Target, maize chloroplastic riboflavin biosynthesis protein PYRD: PRLAAGALSGRCQAQAAGDLDDAHYMRRCVELARKAAGHTSPNPMVGCVIVRDGRVVGEGFHPKAGQPHAEVFALRDAGNLAENATAYVSLEPCNHYGRTPPCTEALINAKVKEVVVGMTDPNPIVASKGIEKLQGAGISVRVGVEEALCRKLNEAYIHRMLTGKAFATLRATLSMNGIITNQIGKGADQSGGYYSQLMKEYDGVIISSDLAKMSALPLSREAGTNQPLCIIIAQGESSRLHIPSLSQEHASRAIVLADSPVTVEPAGVEVAVFRQIDLESILQLLAQRGLCSVLVDFREAGESFASLLNDFQEDKLVQKVVVEVLPFWLASDGLSNLAFGGSQSFPLKNLELRDVNGSVLLEGYV

Starting binder, a nanobody (VHH): EVQLVESGGGLVQPGRSLTLSCAASGFTFSEYSMGWYRQAPGKQRELVAADNKGHTLYADSVKGRFTISRDNAKNSIYLQMNSLRPEDTALYYCALKGYEITGLKYKKLDYWGQGTQVTVSS

Predicted structure:
């Protein structure tokens, strides 16, 4: 598998050294991009780092939908030093006109020497057009540095671009002996905790009506965040739903999806009535409302709410599963609390785990 | 209106020193990168030194000899040139380059002074 030693050897050594430095700078792009978590939907999170003579001379990220892209902020930060620099960007630069010139033109006009791209644009209409524009202007372009990390950063955006549907994650909590529990791990819902971070990252959170009646609605405790829309599933015979933690001032934070007419307190909470509530219909409605990401928070779930998940693996309704395993062994009277899920067994992909304040957080893809 | 005015050039003997000054106006000086460039006869204009919000970079040919500094109170940048050599002979420019972001829009910055001549000869 070896080519001619002279030319290939030199190229391989240069690429290997460049790949190490490249990975470092691209990981910084991802770190920068994450500063806008919860603020860019429906736009992707993007970071850009400008490097000259082995030093970072400018950095930027896309802060919010409607604002300039990461490359422009990085170029502003670099100023005079952008010429002959290498620009690292986590997503292919845009090459279409909107209210401002495209990012490809900004990079070309700054006379950068080289652009290193984490991933191409997943939108098939525009894929590779930014790269081609840069190459046509004589700029060296390399693609695929830390691509897996860049794709994970924007997994919801990618899913939406490829399917037109919102990215859905199922979250649940288990005891050490495998019993589904309504608890959230110690500190998880406080600032810096994984649950608080999830609430920052998702456009919507789906919960049972029982949870809404018993507890504060899910929210992020991260500073400066946009809170997710709370989607409350009301099934059954009740004609009234009281949400004690929700003030009338904040009624727009919630929507109730019901299988029959229901009067909601406080006033002003939107109610949508379905003949039959199923997960596909819920996700379809949420996509129509512009939500790019949705979390199903499996807590205080009765049989009706649990039944929404019987088919979640079919038709690819849920893409990701997040399970917190608590360090408790719960008393059991017969094991029945483990049962939700569909009619088939299937493996999860790309399983990852981490310790979160004494619990284990597991995530995997359907 | 952005204005950049250089001063301090002149004729000097090899090994001597000069300080160049650039007075800037028409923008919020402390928020932007500023640079010194030079163009020797028959050569392309090249970056000599830059100050990017306190971070400095130097061309290899001047490292250890030249020092850029900035005084935000006076809206000025300076280039202290020590141990001058005949190859440092050039027209020296102060420049503001980059991008400005205003709300949802951005525009290119490409402003130059008139230049100040530095000649190093016996």
């Amino acid at each position: 598998p070896r080519l001619a030693a002279g030319a290939l050897s030199g190229r391989c050594q240069a690429q290997a050294a460049g790949d190490l430095d490249d990975a470092h700078y691209m990981r910084r792009c991802v770190e920068l991009a994450r500063k806008a978590a919860g603020h860019t939907s429906p736009n992707p999170m993007v970071g850009c780092v400008i490097v000259r003579d082995g030093r970072v001379v400018g950095e930027g990220f896309h802060p919010k939908a409607g604002q300039p892209h990461a490359e422009v902020f990085a170029l502003r930060d670099a100023g005079n030093l952008a010429e002959n620099a290498t620009a690292y960007v986590s997503l292919e630069p845009c090459n279409h006109y909107g209210r401002t010139p495209p990012c490809t033109e900004a990079l070309i006009n700054a006379k950068v020497k080289e652009v290193v791209v984490g991933m191409t644009d997943p939108n098939p209409i525009v894929a590779s057009k930014g790269i081609e524009k840069l190459q046509g202007a004589g700029i060296s372009v390399r693609v695929g540095v830390e691509e897996a990390l860049c794709r994970k950063l924007n997994e919801a955006y990618i899913h939406r671009m490829l399917t037109g549907k919102a990215f859905a994650t199922l979250r649940a909590t288990l005891s050490m002996n495998g019993i589904i529990t309504n608890q959230i791990g110690k500190g998880a819902d406080q600032s810096g905790g994984y649950y608080s971070q999830l609430m920052k990252e998702y456009d919507g959170v789906i919960i049972s009506s029982d949870l809404a009646k018993m507890s504060a609605l899910p929210l992020s405790r991260e500073a400066g965040t946009n809170q997710p829309l709370c989607i409350i599933i009301a099934q059954g015979e009740s004609s009234r739903l009281h949400i004690p933690s929700l003030s009338q001032e904040h009624a727009s934070r919630a929507i109730v999806l019901a299988d029959s007419p229901v009067t909601v307190e406080p006033a002003g909470v939107e109610v949508a009535v379905f003949r039959q509530i199923d997960l596909e219909s819920i996700l379809q409605l949420l996509a129509q409302r512009g939500l790019c990401s949705v979390l199903v928070d499996f807590r205080e779930a009765g049989e009706s709410f649990a039944s929404l998940l019987n088919d979640f693996q079919e038709d690819k309704l849920v893409q990701k599963v997040v399970v917190e395993v608590l360090p408790f062994w719960l008393a059991s009277d017969g094991l029945s609390n483990l049962a939700f899920g569909g009619s088939q067994s299937f493996p999860l992909k790309n399983l990852e785990l981490r310790d979160v304040n004494g619990s284990v957080l597991l995530e995997g893809y359907v | 209106e952005v204005q950049l005015v250089e001063s301090g050039g002149g004729l000097v003997q090899p090994g001597r020193s000069l300080t160049l000054s650039c007075a800037a106006s028409g923008f919020t000086f402390s928020e932007y990168s500023m640079g010194w460039y030079r163009q020797a006869p028959g050569k392309q204009r090249e970056l000599v030194a830059a100050d990017n919000k306190g971070h400095t970079l130097y061309a290899d040919s001047v490292k250890g000899r030249f020092t850029i500094s900035r005084d935000n109170a006076k809206n000025s940048i300076y280039l202290q040139m020590n141990s001058l050599r005949p190859e440092d002979t050039a027209l020296y420019y102060c420049a503001l380059k980059g991008y400005e972001i205003t709300g949802l829009k951005y525009k290119k910055l490409d402003y130059w002074g008139q230049g100040t001549q530095v000649t190093v000869s016996s």

The site on PYRD centres on the helix running from V72 to A78 and the following loop, which carries N80 and L81. A strand (R55 to V57) lies to one side, while a second helix (A106, N109) and the loops around Q67 and P101 lie to the other. The binder's CDR1 faces the N80 loop, CDR2 reaches the strand, and CDR3 spreads across both helices.

All structures and outcomes here are computed predictions, with no experimental test behind them. Numbering is sequential along each chain and follows no antibody scheme. Each round mutates the template, meaning the best binder so far, and is judged against it.

## Round 1: Y99→T and L104→S

Both mutations lie in CDR3. Y99 rests against target L75, R76 and A106 and hydrogen-bonds to the A106 backbone, while L104 contacts target G66 and Q67. The pair is predicted to destabilize the complex, and the template stays.

T99 keeps only the L75 contact, and S104 merely grazes the target. Some hydrogen bonding to target N80 also disappears, though new bonds form elsewhere. The shorter side chains probably cover too little surface, but their effects cannot be separated.

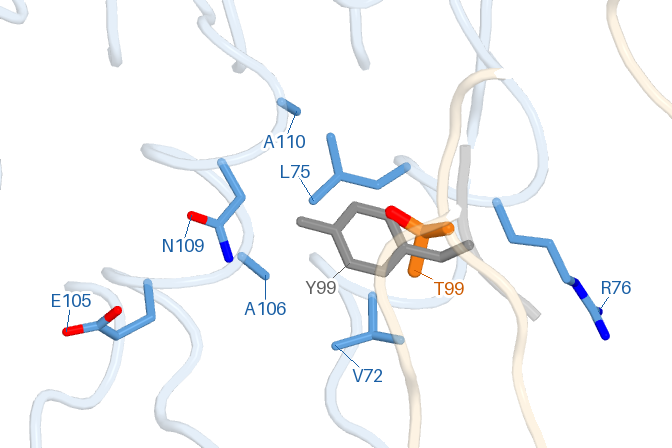
Y99→T beside target L75, R76 and A106, with the old side chain gray, the new one orange and target residues blue. In every panel, a dashed line is a polar contact in that particular model; only those that persist from model to model count as bonds in the text.

## Round 2: A50→D

A50 in CDR2 sits against target L81. The mutant is expected to be a far weaker binder and is dropped.

No reliable pose emerges, so its contacts are unknown. A likely cause is the cost of pressing a charged carboxylate against a leucine, where a methyl group fits comfortably.

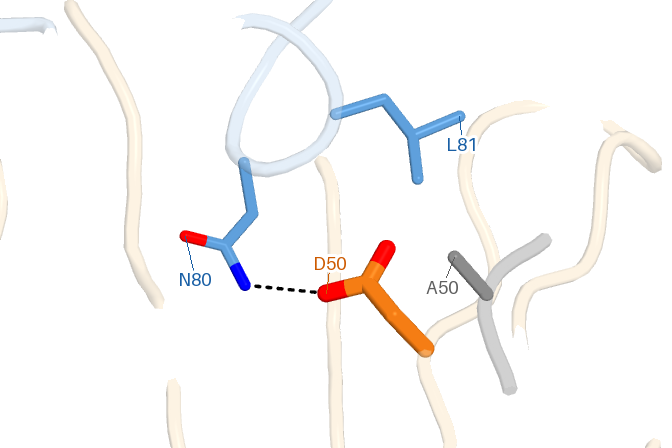
A50→D with target N80 and L81.

## Round 3: Y99→H

Here Y99, the CDR3 residue bridging target L75, R76 and A106, changes alone. Histidine is predicted to destabilize the complex severely, so tyrosine remains.

The binder can no longer be placed with confidence. Like threonine, histidine probably lacks the reach to span both helices and bond to the A106 backbone. The contacts do not explain why it fares worse than the double mutant of round 1.

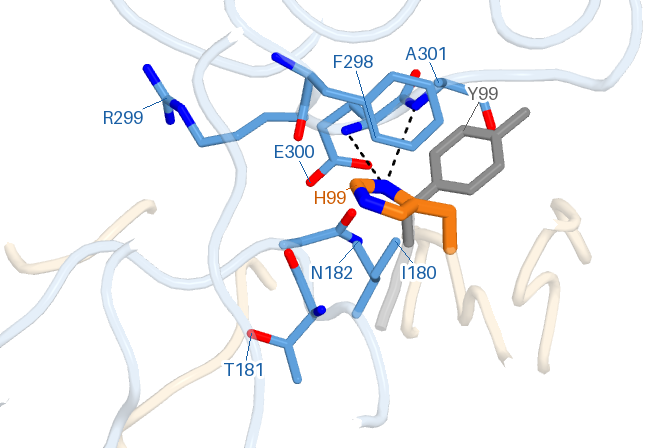
Y99→H, with the old binder laid onto the new pose, near target I180, N182, F298 and R299.

## Round 4: D51→I and L104→T

D51 in CDR2 has no steady contact with the target, and L104 in CDR3 lies against target G66 and Q67. Together the mutations are predicted to stabilize the complex, and both enter the template.

I51 only brushes target L81, while T104 keeps G66 and gives up Q67. These contacts do little to explain the gain. Isoleucine may support the fold of CDR2 better than a charged residue does, but neither mutation is tested alone.

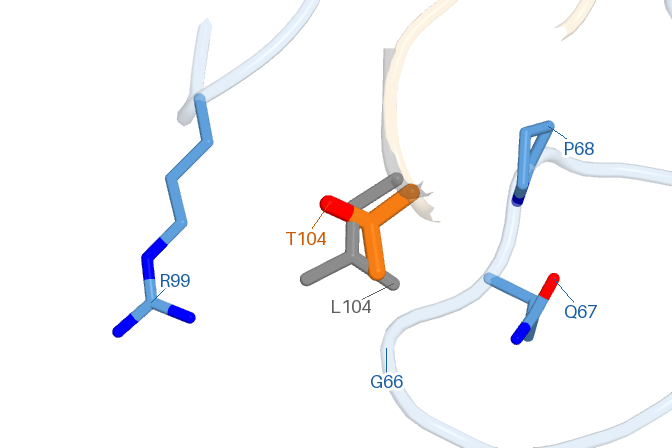
L104→T with target G66, Q67, P68 and R99.

## Round 5: K108→W

K108, late in CDR3, leans on target N109. With tryptophan, predicted stability is about the same, and the template keeps lysine.

W108 covers target N109 and A110. Other contacts trade places: binder M34 gains a backbone hydrogen bond to target N80, for example, while binder Y99 loses its bond to target A106. The gains and losses may simply cancel.

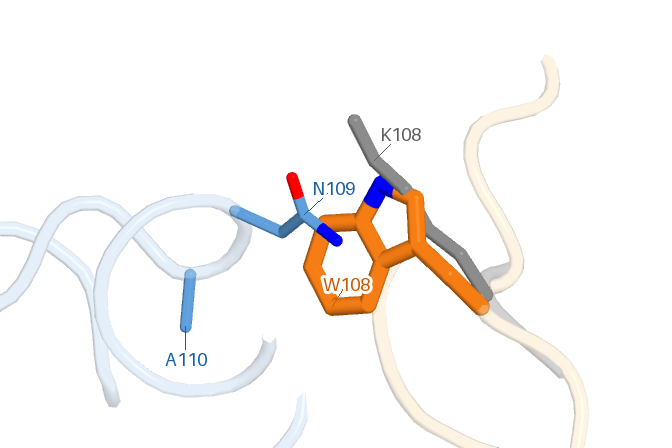
K108→W with target N109 and A110.

## Round 6: K108→H

The same lysine beside target N109 now becomes histidine. This variant is expected to be neither a stronger nor a weaker binder and is not carried forward.

H108 still touches N109, although the pose shifts. Taken with tryptophan, this suggests that a ring against N109 offers little over lysine's long chain.

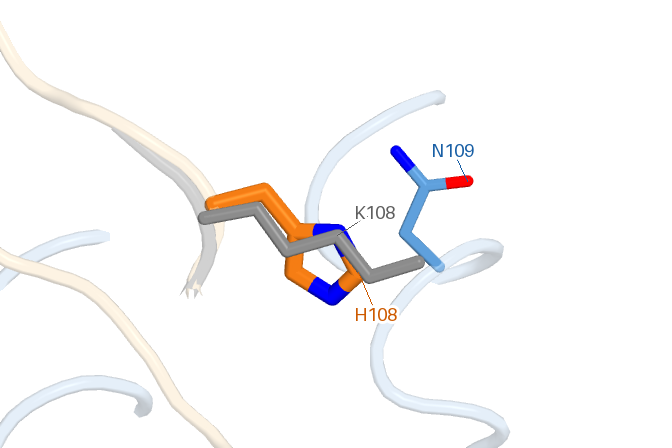
K108→H with target N109.

## Round 7: M34→Q and I51→D

M34 in CDR1 makes only glancing contact with target N80, as I51 in CDR2 does with target L81. The double mutant is expected to be a much weaker binder, leaving the template as it is.

It has no dependable pose. Both positions usually point into a nanobody's core, so polar replacements may unsettle the support beneath the loops. The starting binder tolerates D51, which casts suspicion on Q34 or the combination without isolating either.

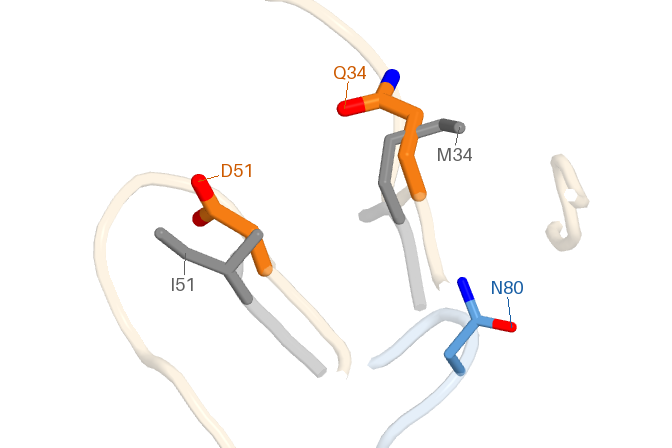
M34→Q and I51→D with target N80.

## Round 8: N52→Y

N52 in CDR2 hydrogen-bonds to the backbone of target D77, near the end of the central helix. A large destabilization is predicted, and asparagine stays.

The placement of the mutant is too uncertain to read contacts from. A compact amide suits the exposed carbonyls at a helix end, whereas tyrosine is probably too bulky to bond in the same space.

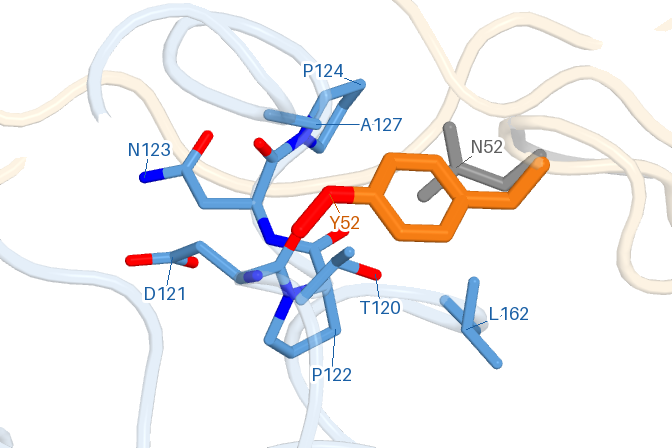
N52→Y, with the old binder laid onto the new pose, near target D121, P122, N123 and P124.

## Round 9: K108→Y

Tyrosine replaces K108, the CDR3 neighbour of target N109. The result is expected to be a stronger binder and becomes the template.

Y108 lies against N109 and also hydrogen-bonds to its backbone. Lysine, tryptophan and histidine all touch this residue without making that bond, so a well-placed hydroxyl is the likely advantage.

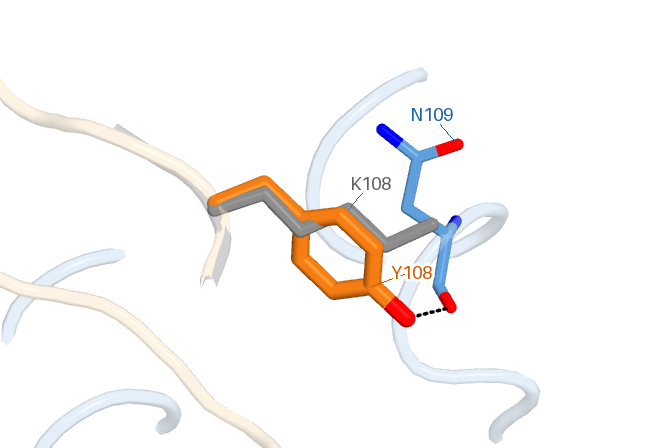
K108→Y with target N109.

## Round 10: H55→T

H55 in CDR2 hydrogen-bonds to the backbone of target V56 on the strand. Threonine leaves predicted stability essentially unchanged and is not adopted.

T55 exchanges that bond for contact with target L81. Binder N52 also reaches L81 and bonds to the target V57 backbone, and the backbone of binder M34 bonds to target N80. These additions plausibly offset the loss.

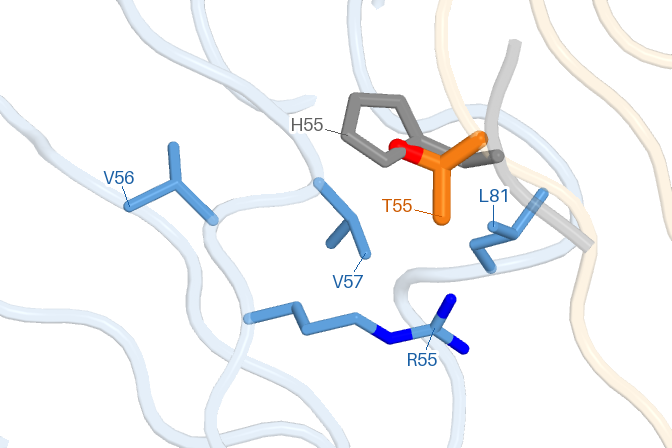
H55→T with target R55, V56, V57 and L81.

## Round 11: H55→N

Binder H55, with its bond to the target V56 backbone, changes to asparagine. This mutation is predicted to stabilize the complex and joins the template.

N55 preserves the bond and adds contact with target V57. Binder N52 gains bonds to the backbones of target V57 and A78, and binder M34 gains its backbone bond to target N80. Asparagine seems to allow the closer fit seen with threonine without sacrificing the bond to the strand.

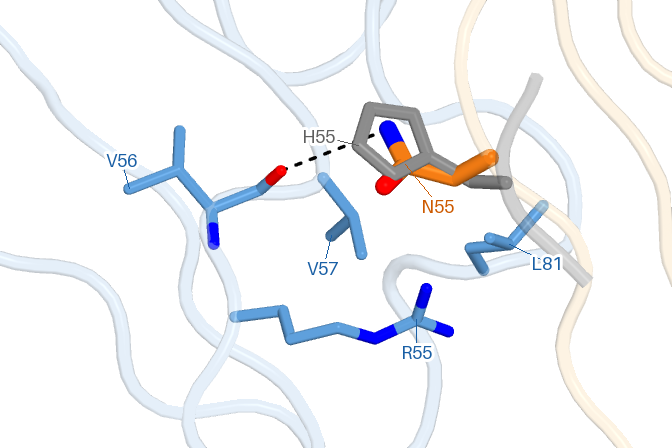
H55→N with target R55, V56, V57 and L81.

## Round 12: N55→F

Binder N55 bonds to the target V56 backbone and touches V57. Phenylalanine in its place is expected to give a weaker binder, so N55 is retained.

F55 rests on target R55 instead, and its ring cannot supply the hydrogen bond. Binder E31 and K53 form salt bridges with target R76 and D77, respectively, but binder S33, M34 and K97 each lose some contact with target N80. The charge pairs apparently fail to repay the looser fit at the strand and loop.

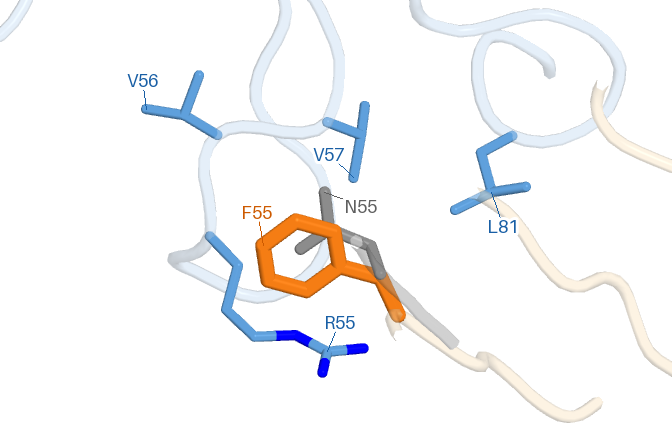
N55→F with target R55, V56, V57 and L81.

## Round 13: G35→H and T104→L

G35 in CDR1 scarcely reaches target N80, and T104 in CDR3 sits on target G66. The combination is predicted to destabilize the complex greatly and is discarded.

H35 presses on N80 and bonds to its backbone, while binder S33 loses both its hydrogen bonding and its packing there. L104 contacts target Q67 in place of G66. Histidine may crowd S33 away from N80. That seems a likelier cause than the leucine, which the starting binder also carries, but the mutations are not separated.

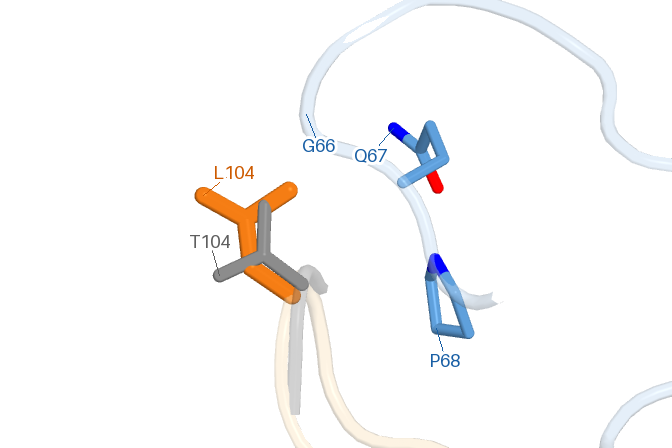
T104→L with target G66, Q67 and P68.

## Round 14: L96→Y

L96 in CDR3 has only marginal contact with target N80. The mutant is expected to bind about as well as the template, which keeps leucine.

Y96 is just as peripheral. Binder K97 gains a salt bridge with target E83 and binder Y99 reaches target V72, but binder Y108 loses its hold on target N109. The larger ring appears to redistribute CDR3 contacts with no net benefit.

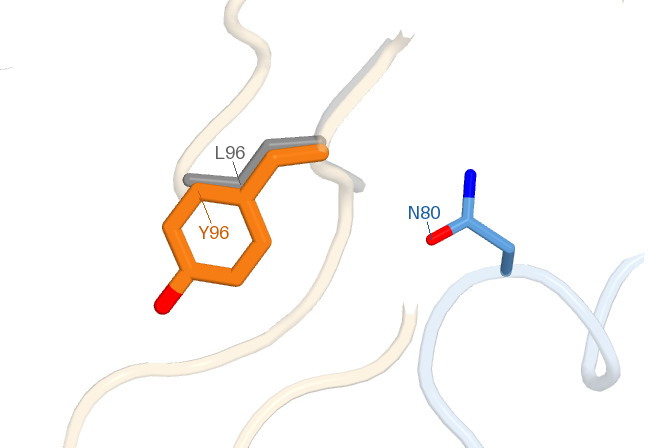
L96→Y with target N80.

## What the predictions favor

The best design overall is the template from round 11, carrying D51→I, H55→N, L104→T and K108→Y. Its interface is confidently modelled, and it is expected to be a far stronger binder than the starting nanobody.

Final sequence: EVQLVESGGGLVQPGRSLTLSCAASGFTFSEYSMGWYRQAPGKQRELVAAINKGNTLYADSVKGRFTISRDNAKNSIYLQMNSLRPEDTALYYCALKGYEITGTKYKYLDYWGQGTQVTVSS

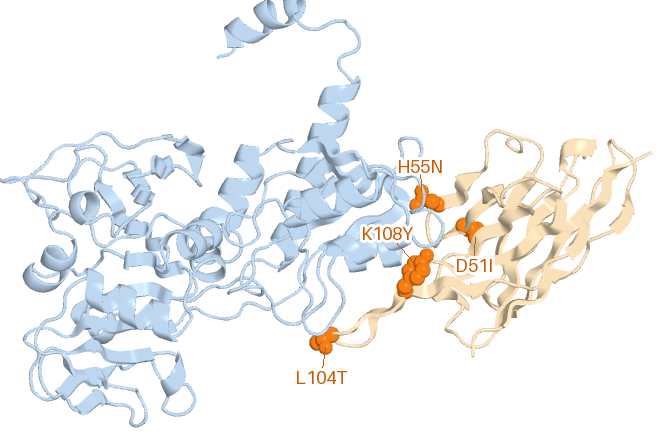
The whole final complex, with the target pale blue, the binder pale orange and side chains that differ from the start as orange spheres.

The predictions favor a binder that surrounds target N80 with hydrogen bonds, here from S33, framework Y37 and the backbones of M34, A95 and K97. Nearby binder positions appear best kept small, with glycine at 35 and alanine at 50 against target L81. Hydrophobic residues at 34 and 51 and threonine at 104 accompany the better designs, although the evidence for these and for G35 comes only from paired mutations.

In CDR2, asparagines at 52 and 55 suit the exposed backbone of the target's strand and helix end. In CDR3, Y99, I101 and Y106 cover the helices and adjoining loops, and tyrosines at 99, 106 and 108 combine packing with hydrogen bonds to the target backbone.

The changes to avoid are a negative charge at binder position 50, bulky rings at 52 or 55, shorter side chains at 99, and substitutions that disturb the bonds around target N80. Added aromatic bulk alone, as at 96 or 108, brings no predicted gain.